# Fitting a nanobody to a charged helical surface on a bacterial metallopeptidase

A surface that mixes charged side chains with small nonpolar patches is awkward to bind. Covering the nonpolar patches is favorable, but any charge buried along with them loses water and needs a new partner. The largely helical site on this target, a bacterial metallopeptidase domain-containing protein, posed that problem for a 120-residue nanobody.

Target sequence: MAPPVDPPAFVNIGGKRIPVVVVDAMPGRLAEYDPEKRKIKILRELLQDKQVFRDTLVHEVIHCALDLAGISFNTSGVLSEKIEEQVVTAVETLAAPAIIRVWRI

Starting nanobody: DVQLVESGGGLVQPGGSLRLSCAASGDVSSIKGMGWYRQAPGKQRELVATIFRNGNTDYADSVKGRFTISRDNAKNTVYLQMNSLRPEDTAVYYCNAIVWDPSYGYQQYWGQGTLVTVSS

Co-folded model of the target and the binder:
Amino acid sequence: MAPPVDPPAFVNIGGKRIPVVVVDAMPGRLAEYDPEKRKIKILRELLQDKQVFRDTLVHEVIHCALDLAGISFNTSGVLSEKIEEQVVTAVETLAAPAIIRVWRI
Amino acid sequence: DVQLVESGGGLVQPGGSLRLSCAASGDVSSIKGMGWYRQAPGKQRELVATIFRNGNTDYADSVKGRFTISRDNAKNTVYLQMNSLRPEDTAVYYCNAIVWDPSYGYQQYWGQGTLVTVSS
């Protein structure tokens, strides 16, 4: 049985300290990025699986990056909500593993 | 897609026990975790227990020590053993699965729910 994840208290994104807040309940979502408060909320149960936790956190980090860049549907409307979710999912699932491998060179 | 079918709900007296079952079918290889949520009238749906593929579990504080989640990997089925039931455990219990989707990332799938009533 693997130990639960010890979550970071924050992640640094674009030079900003973005809090990672573990919550006991969140309707309809495993995690979310709150652009008004600039924090990430993530369900406590995800701490039980390192891969699920990491991938879910990456998803929200990408949402935060789009918000900080001023192109999120919440900030400028450059991206629609649907398109933003597709972009985030594509980066998370297709690009992130490759970026990590490249970075280790 | 993943389909979830719950069974085992019913009427039980306080102090009694029930065992819920949830069988998963479809793209079961993509399931990373399964568990149970519940929703009482007028309340939001809340986590009861979850078990991940690695065997790790999480429980709501209100059920720790009384409820036990377990898994039969060969049958893609999870069980919730509910002991020392109380009237406040009365709710519709929903099976839940955390599923990897290559196009949408991690998604939650839900069963239809099974009613548990704890009443004298």

Every structure and outcome here was computed, and none was measured. Residues are numbered sequentially along each chain, without an antibody numbering scheme. All substitutions were made in the nanobody, and each mutant was built on and compared with the template, meaning the best design up to that point.

## CDR3 and the end of CDR2

In the Tyr106Phe mutant, predicted recognition of the target was poorer than in the starting template. Tyr106, in CDR3, had rested against target Val52 and Asp55 and formed a hydrogen bond to Asp55. Phenylalanine lacks the hydroxyl for that bond, but the mutant could not be placed reliably on the target, so the cause remained uncertain.

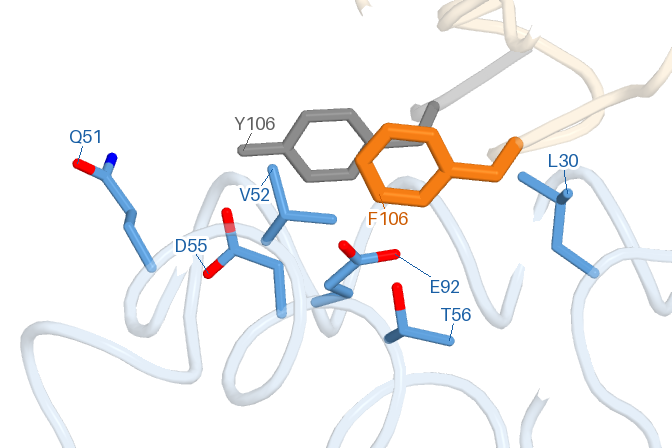
Tyr106Phe near target Val52 and Asp55, with the old side chain in gray, the new one in orange and target residues in blue. In every panel, a dashed line is a polar contact in that particular model; a bond that most other predictions lack is treated as absent in the text.

Put simply, Tyr59Trp was predicted to leave the binder sticking about as tightly as before. This CDR2 residue bonded to target Arg44 through its backbone, which tryptophan did as well. Binder Thr50 switched from packing against target Glu45 to hydrogen bonding with it. The template kept Tyr59.

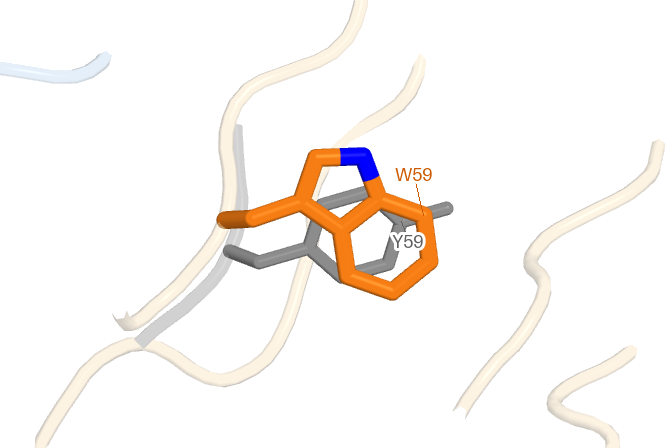
Tyr59Trp, with no target residue close enough to be drawn.

Ile98Val likely disfavored complex formation, by a large computed margin. Ile98 in CDR3 had leaned on target Leu30, and the valine mutant had no dependable binding geometry. Valine is only one carbon smaller, which suggested that this nonpolar contact, or the loop around it, needed the full reach of isoleucine.

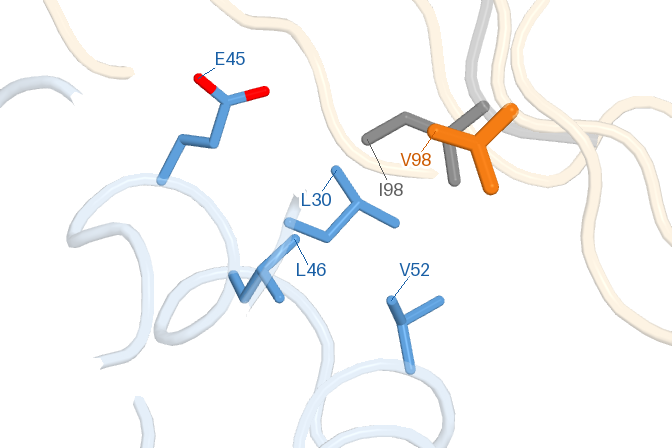
Ile98Val laid onto the template's pose, near target Leu30, Leu46 and Val52.

With Gly105Gln + Tyr106Phe, modelled recognition was far poorer than in the template. Binder Gly105 had only grazed target Thr89 and Thr93, while Tyr106 had engaged target Val52 and Asp55. No convincing complex emerged. The loss exceeded that from Tyr106Phe alone, pointing to an added cost of replacing the glycine.

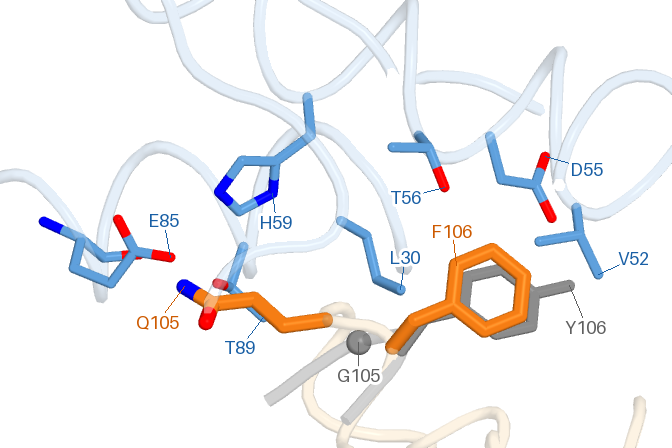
Gly105Gln + Tyr106Phe laid onto the template's pose, near target Val52, Asp55 and Thr89.

## The contacts around target Arg44 and Glu45

Asp58Tyr + Tyr104Arg was predicted to make the binder stick more tightly, and this mutant became the template. In CDR2, Asp58 had formed a salt bridge with target Arg44 while pressed against target Glu45, a like charge. Tyr58 packed against both, plausibly relieving that repulsion. Binder Thr50 traded packing for a hydrogen bond to Glu45, and binder Tyr59 lost its backbone bond to Arg44. CDR3 position 104 only brushed target Thr89 before and after, so Tyr58 seemed the likelier contributor, although it was not tested alone.

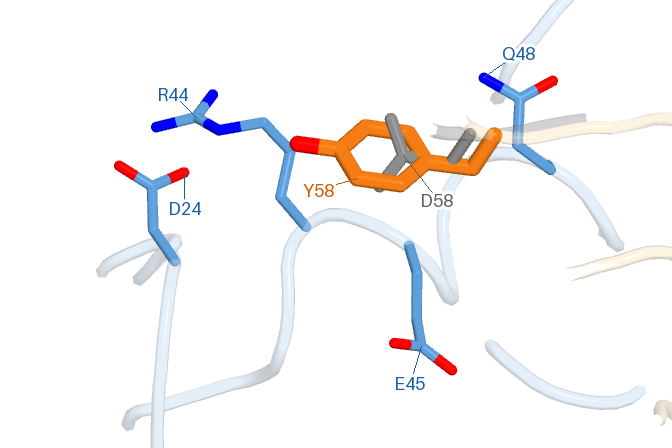
Asp58Tyr beside target Arg44, Glu45 and Gln48.

Lys32Ala + Arg104Tyr likely left complex formation unaffected, by computation, and was not carried forward. Lys32 in CDR1 had lain against target Val52, which alanine scarcely reached, and the restored Tyr104 made only glancing contacts. Unless the two effects cancelled, neither Lys32 nor Arg104 was essential. Binder Tyr106 also lost its hydrogen bond to target Asp55 without an evident penalty.

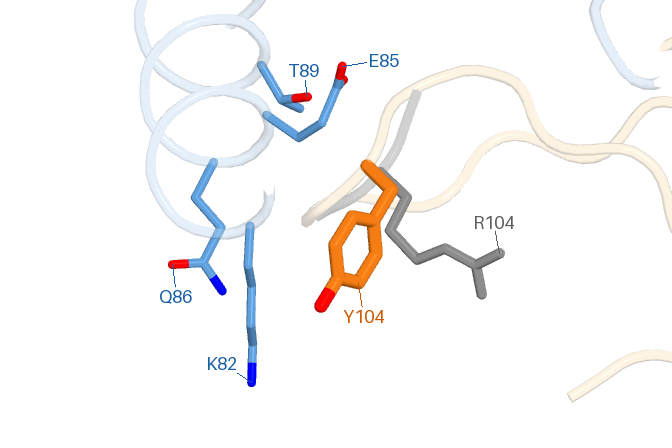
Arg104Tyr near target Lys82, Glu85 and Thr89.

In the Phe52Gly + Tyr58Asn mutant, predicted recognition fell far below that of the template. Phe52 in CDR2 had covered target Glu45, Leu46, Gln48 and Asp49, with binder Tyr58 lying over target Arg44 and Glu45. Without the two rings, the nanobody had no well-defined placement. Lost packing was a reasonable explanation, but the cost could not be divided between them.

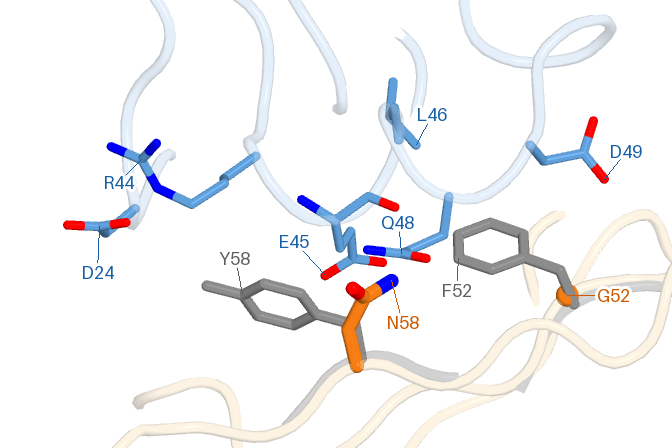
Phe52Gly + Tyr58Asn laid onto the template's pose, near target Arg44, Glu45, Leu46, Gln48 and Asp49.

## CDR2 beside the target's N-terminus

Asn56Glu + Gln108Asn was expected to make the binder stick much less tightly. Asn56 in CDR2 had hydrogen bonded to the backbone of target Ala2 and Gln48, and Gln108 in CDR3 had rested on target Leu30. The mutant gave no trustworthy complex. A glutamate side chain cannot donate hydrogen bonds as an amide does, and asparagine is shorter than glutamine, so either substitution could have broken a contact.

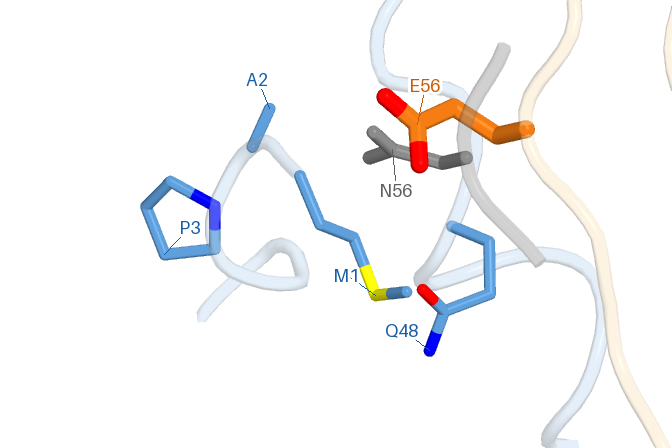
Asn56Glu near target Met1, Ala2 and Gln48.

Asn56Gly + Arg104Ser likely disfavored formation of the modelled complex. Gly56 gave up the hydrogen bonds to the target backbone and kept only faint contact with target Met1 and Gln48. Ser104 stayed peripheral, as the arginine had been. The contacts therefore pointed toward the missing amide at position 56, without isolating it.

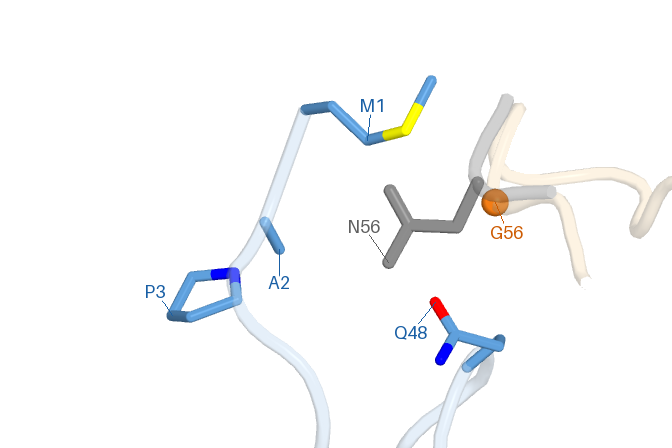
Asn56Gly near target Met1, Ala2, Pro3 and Gln48.

## CDR3 between target Thr89 and Leu30

In the Gly105Val mutant, computed recognition was far poorer than in the template, and no reliable placement was found. Gly105 had hardly touched target Thr89, so lost contacts did not explain the result. Glycine may have permitted a backbone turn, or a close approach to the target, that branched valine could not.

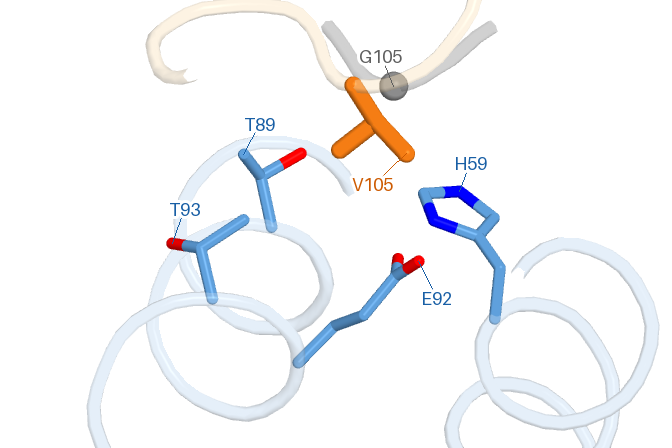
Gly105Val near target His59, Thr89, Glu92 and Thr93.

Put simply, Gln108Arg tightened predicted binding, and it was carried into the template. Arginine preserved the packing against target Leu30 and added a salt bridge to target Glu45. Its long carbon chain and positive tip appeared well suited to a place where a nonpolar patch lay next to an acid.

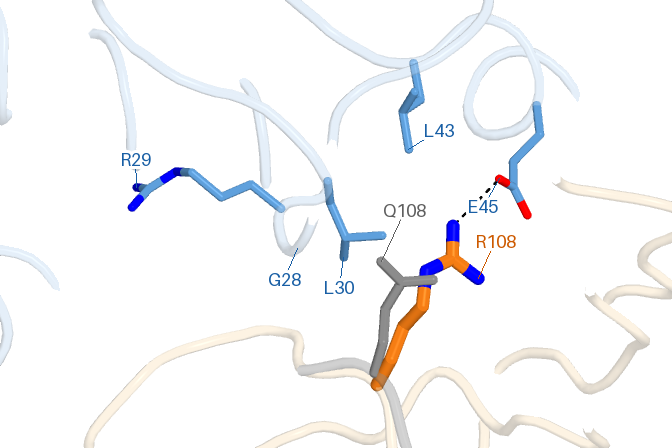
Gln108Arg beside target Leu30, Leu43 and Glu45.

## Target Glu45 and its neighbors

Phe52Asn + Gly105Ala was predicted to disfavor complex formation strongly. Asn52 replaced the ring's broad packing with a hydrogen bond to the backbone of target Gln48, and the nanobody shifted, leaving Ala105 just touching target Gly28. Binder Leu47 and Thr50 left target Glu45 for target Arg44 and Gln48, respectively, and binder Lys32 came away from target Val52. The new contacts apparently did not make up for the old ones, and either substitution could have driven the shift.

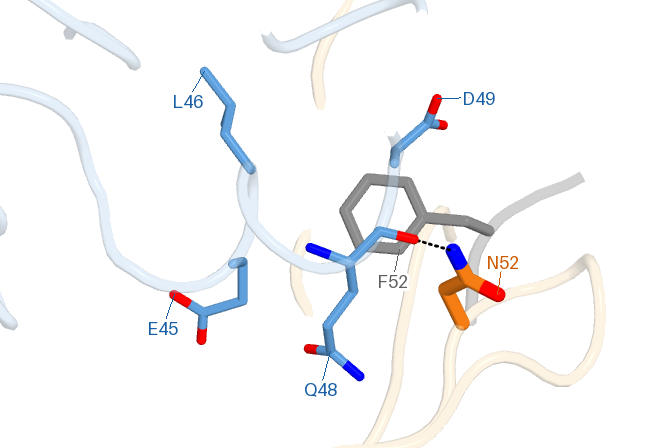
Phe52Asn near target Glu45, Leu46, Gln48 and Asp49.

In the Thr50Tyr + Arg108Met mutant, modelled recognition was much poorer than in the template. Tyr50 in CDR2 packed against target Glu45 without threonine's hydrogen bond. Met108 spread over target Arg29, Leu30 and Leu43 but could form no salt bridge, and binder Tyr58 lost its packing against Glu45. Together the substitutions probably left that carboxylate covered yet short of polar partners.

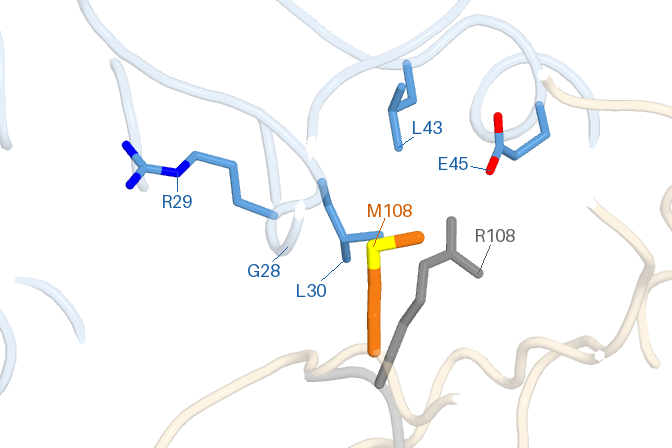
Arg108Met near target Arg29, Leu30, Leu43 and Glu45.

Tyr58Phe + Arg108Gln was predicted to make the binder stick less tightly. Phe58 contacted target Arg44, Glu45 and Gln48 just as tyrosine had in the template. Gln108 stayed on target Leu30 but surrendered the salt bridge to Glu45. Because the reverse substitution at 108 had helped by itself, losing the arginine was the simplest explanation.

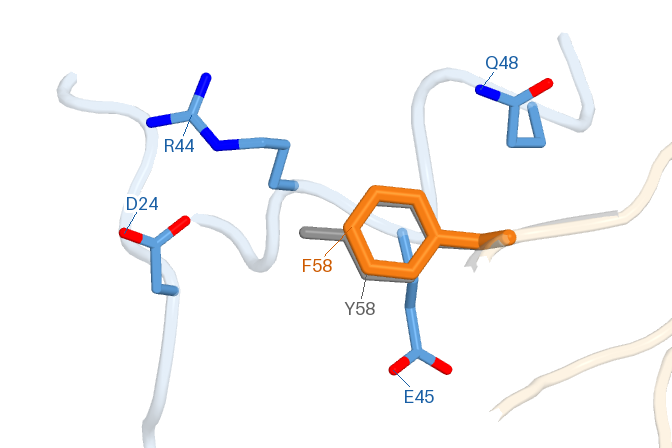
Tyr58Phe beside target Arg44, Glu45 and Gln48.

## The stretch from target Gln48 to Asp55

Lys32His + Tyr106Phe likely favored complex formation, according to the computation, and the pair entered the template. His32 took over lysine's contact with target Val52, while Phe106 remained against target Val52 and Asp55 without the hydrogen bond. Binder Asn56 lost its packing against target Met1. These contacts did not explain the gain. Tyr106Phe alone had harmed the starting design, so its effect seemed to depend on His32 or on the substitutions adopted in between.

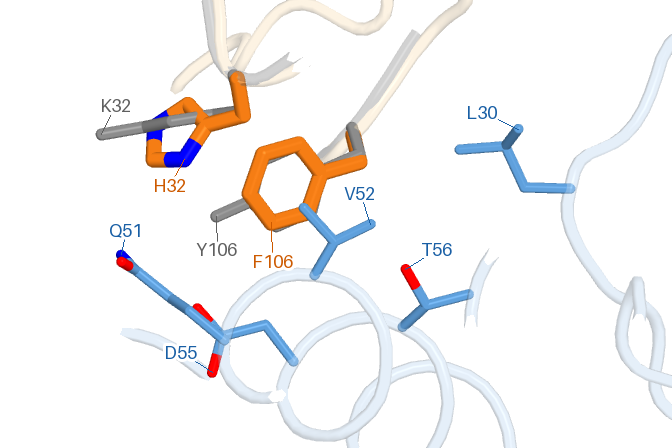
Lys32His + Tyr106Phe near target Gln51, Val52 and Asp55.

With His32Leu + Asn56Tyr, predicted recognition was far poorer than in the template, and the binding geometry became uncertain. His32 had contacted target Val52, and Asn56 had bonded to the backbone of target Ala2 and Gln48. A bulky ring was unlikely to reproduce those bonds, although leucine at 32 may also have contributed.

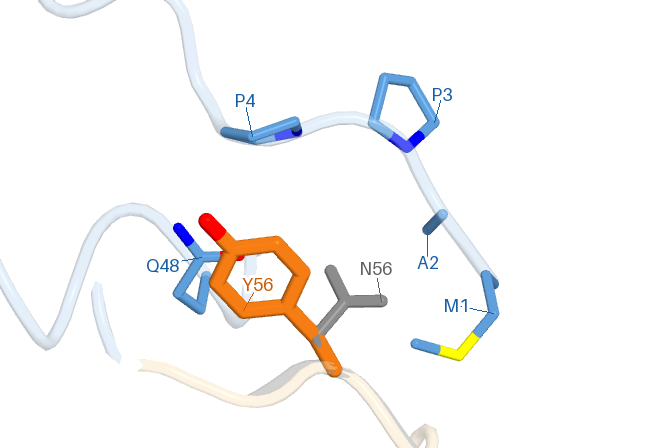
Asn56Tyr laid onto the template's pose, near target Met1, Ala2 and Gln48.

Asn56Leu + Phe106Thr was expected to loosen binding greatly, and the template was retained. No credible complex was obtained. Leucine is close to asparagine in size but its side chain cannot form hydrogen bonds, and threonine offers much less surface than the ring that had covered target Val52 and Asp55. Either loss could have mattered.

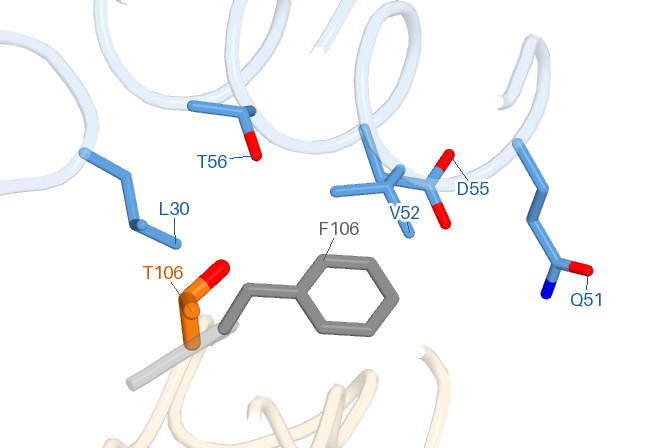
Phe106Thr laid onto the template's pose, near target Val52, Asp55 and Thr56.

## The interface as a whole

The best design carried Lys32His + Asp58Tyr + Tyr104Arg + Tyr106Phe + Gln108Arg. It was predicted to bind far better than the starting nanobody, and its interface was modelled with confidence.

Final nanobody: DVQLVESGGGLVQPGGSLRLSCAASGDVSSIHGMGWYRQAPGKQRELVATIFRNGNTYYADSVKGRFTISRDNAKNTVYLQMNSLRPEDTAVYYCNAIVWDPSRGFQRYWGQGTLVTVSS

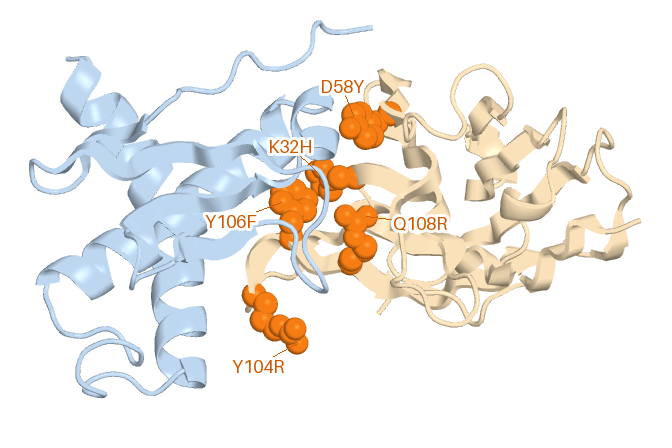
The final complex, with the target in pale blue, the binder in pale orange and side chains that differ from the start as orange spheres.

The predictions favored a binder that supplied target Glu45 with polar partners: hydrogen bonds from framework Tyr37 and CDR2 Thr50, and a salt bridge from Arg108. Around that acid they favored aromatic rings at binder positions 52 and 58, with the small amide of Asn56 bonding to the target backbone nearby. In CDR3, they favored isoleucine at 98 against target Leu30, glycine at 105, and a ring at 106 over target Val52 and Asp55, where the choice of tyrosine or phenylalanine depended on context. Binder Trp100 and Ser103 also contacted the target but were never varied, while positions 32 and 104 seemed to tolerate some change.

The changes to avoid, on these predictions, were shortening binder Ile98, giving Gly105 a side chain, removing the rings at 52, 58 or 106, replacing Asn56, and crowding target Glu45 with an acid or stripping away its polar partners. The evidence was most direct for Ile98, Gly105 and Arg108, each isolated by a single substitution, whereas the other preferences were inferred largely from paired substitutions.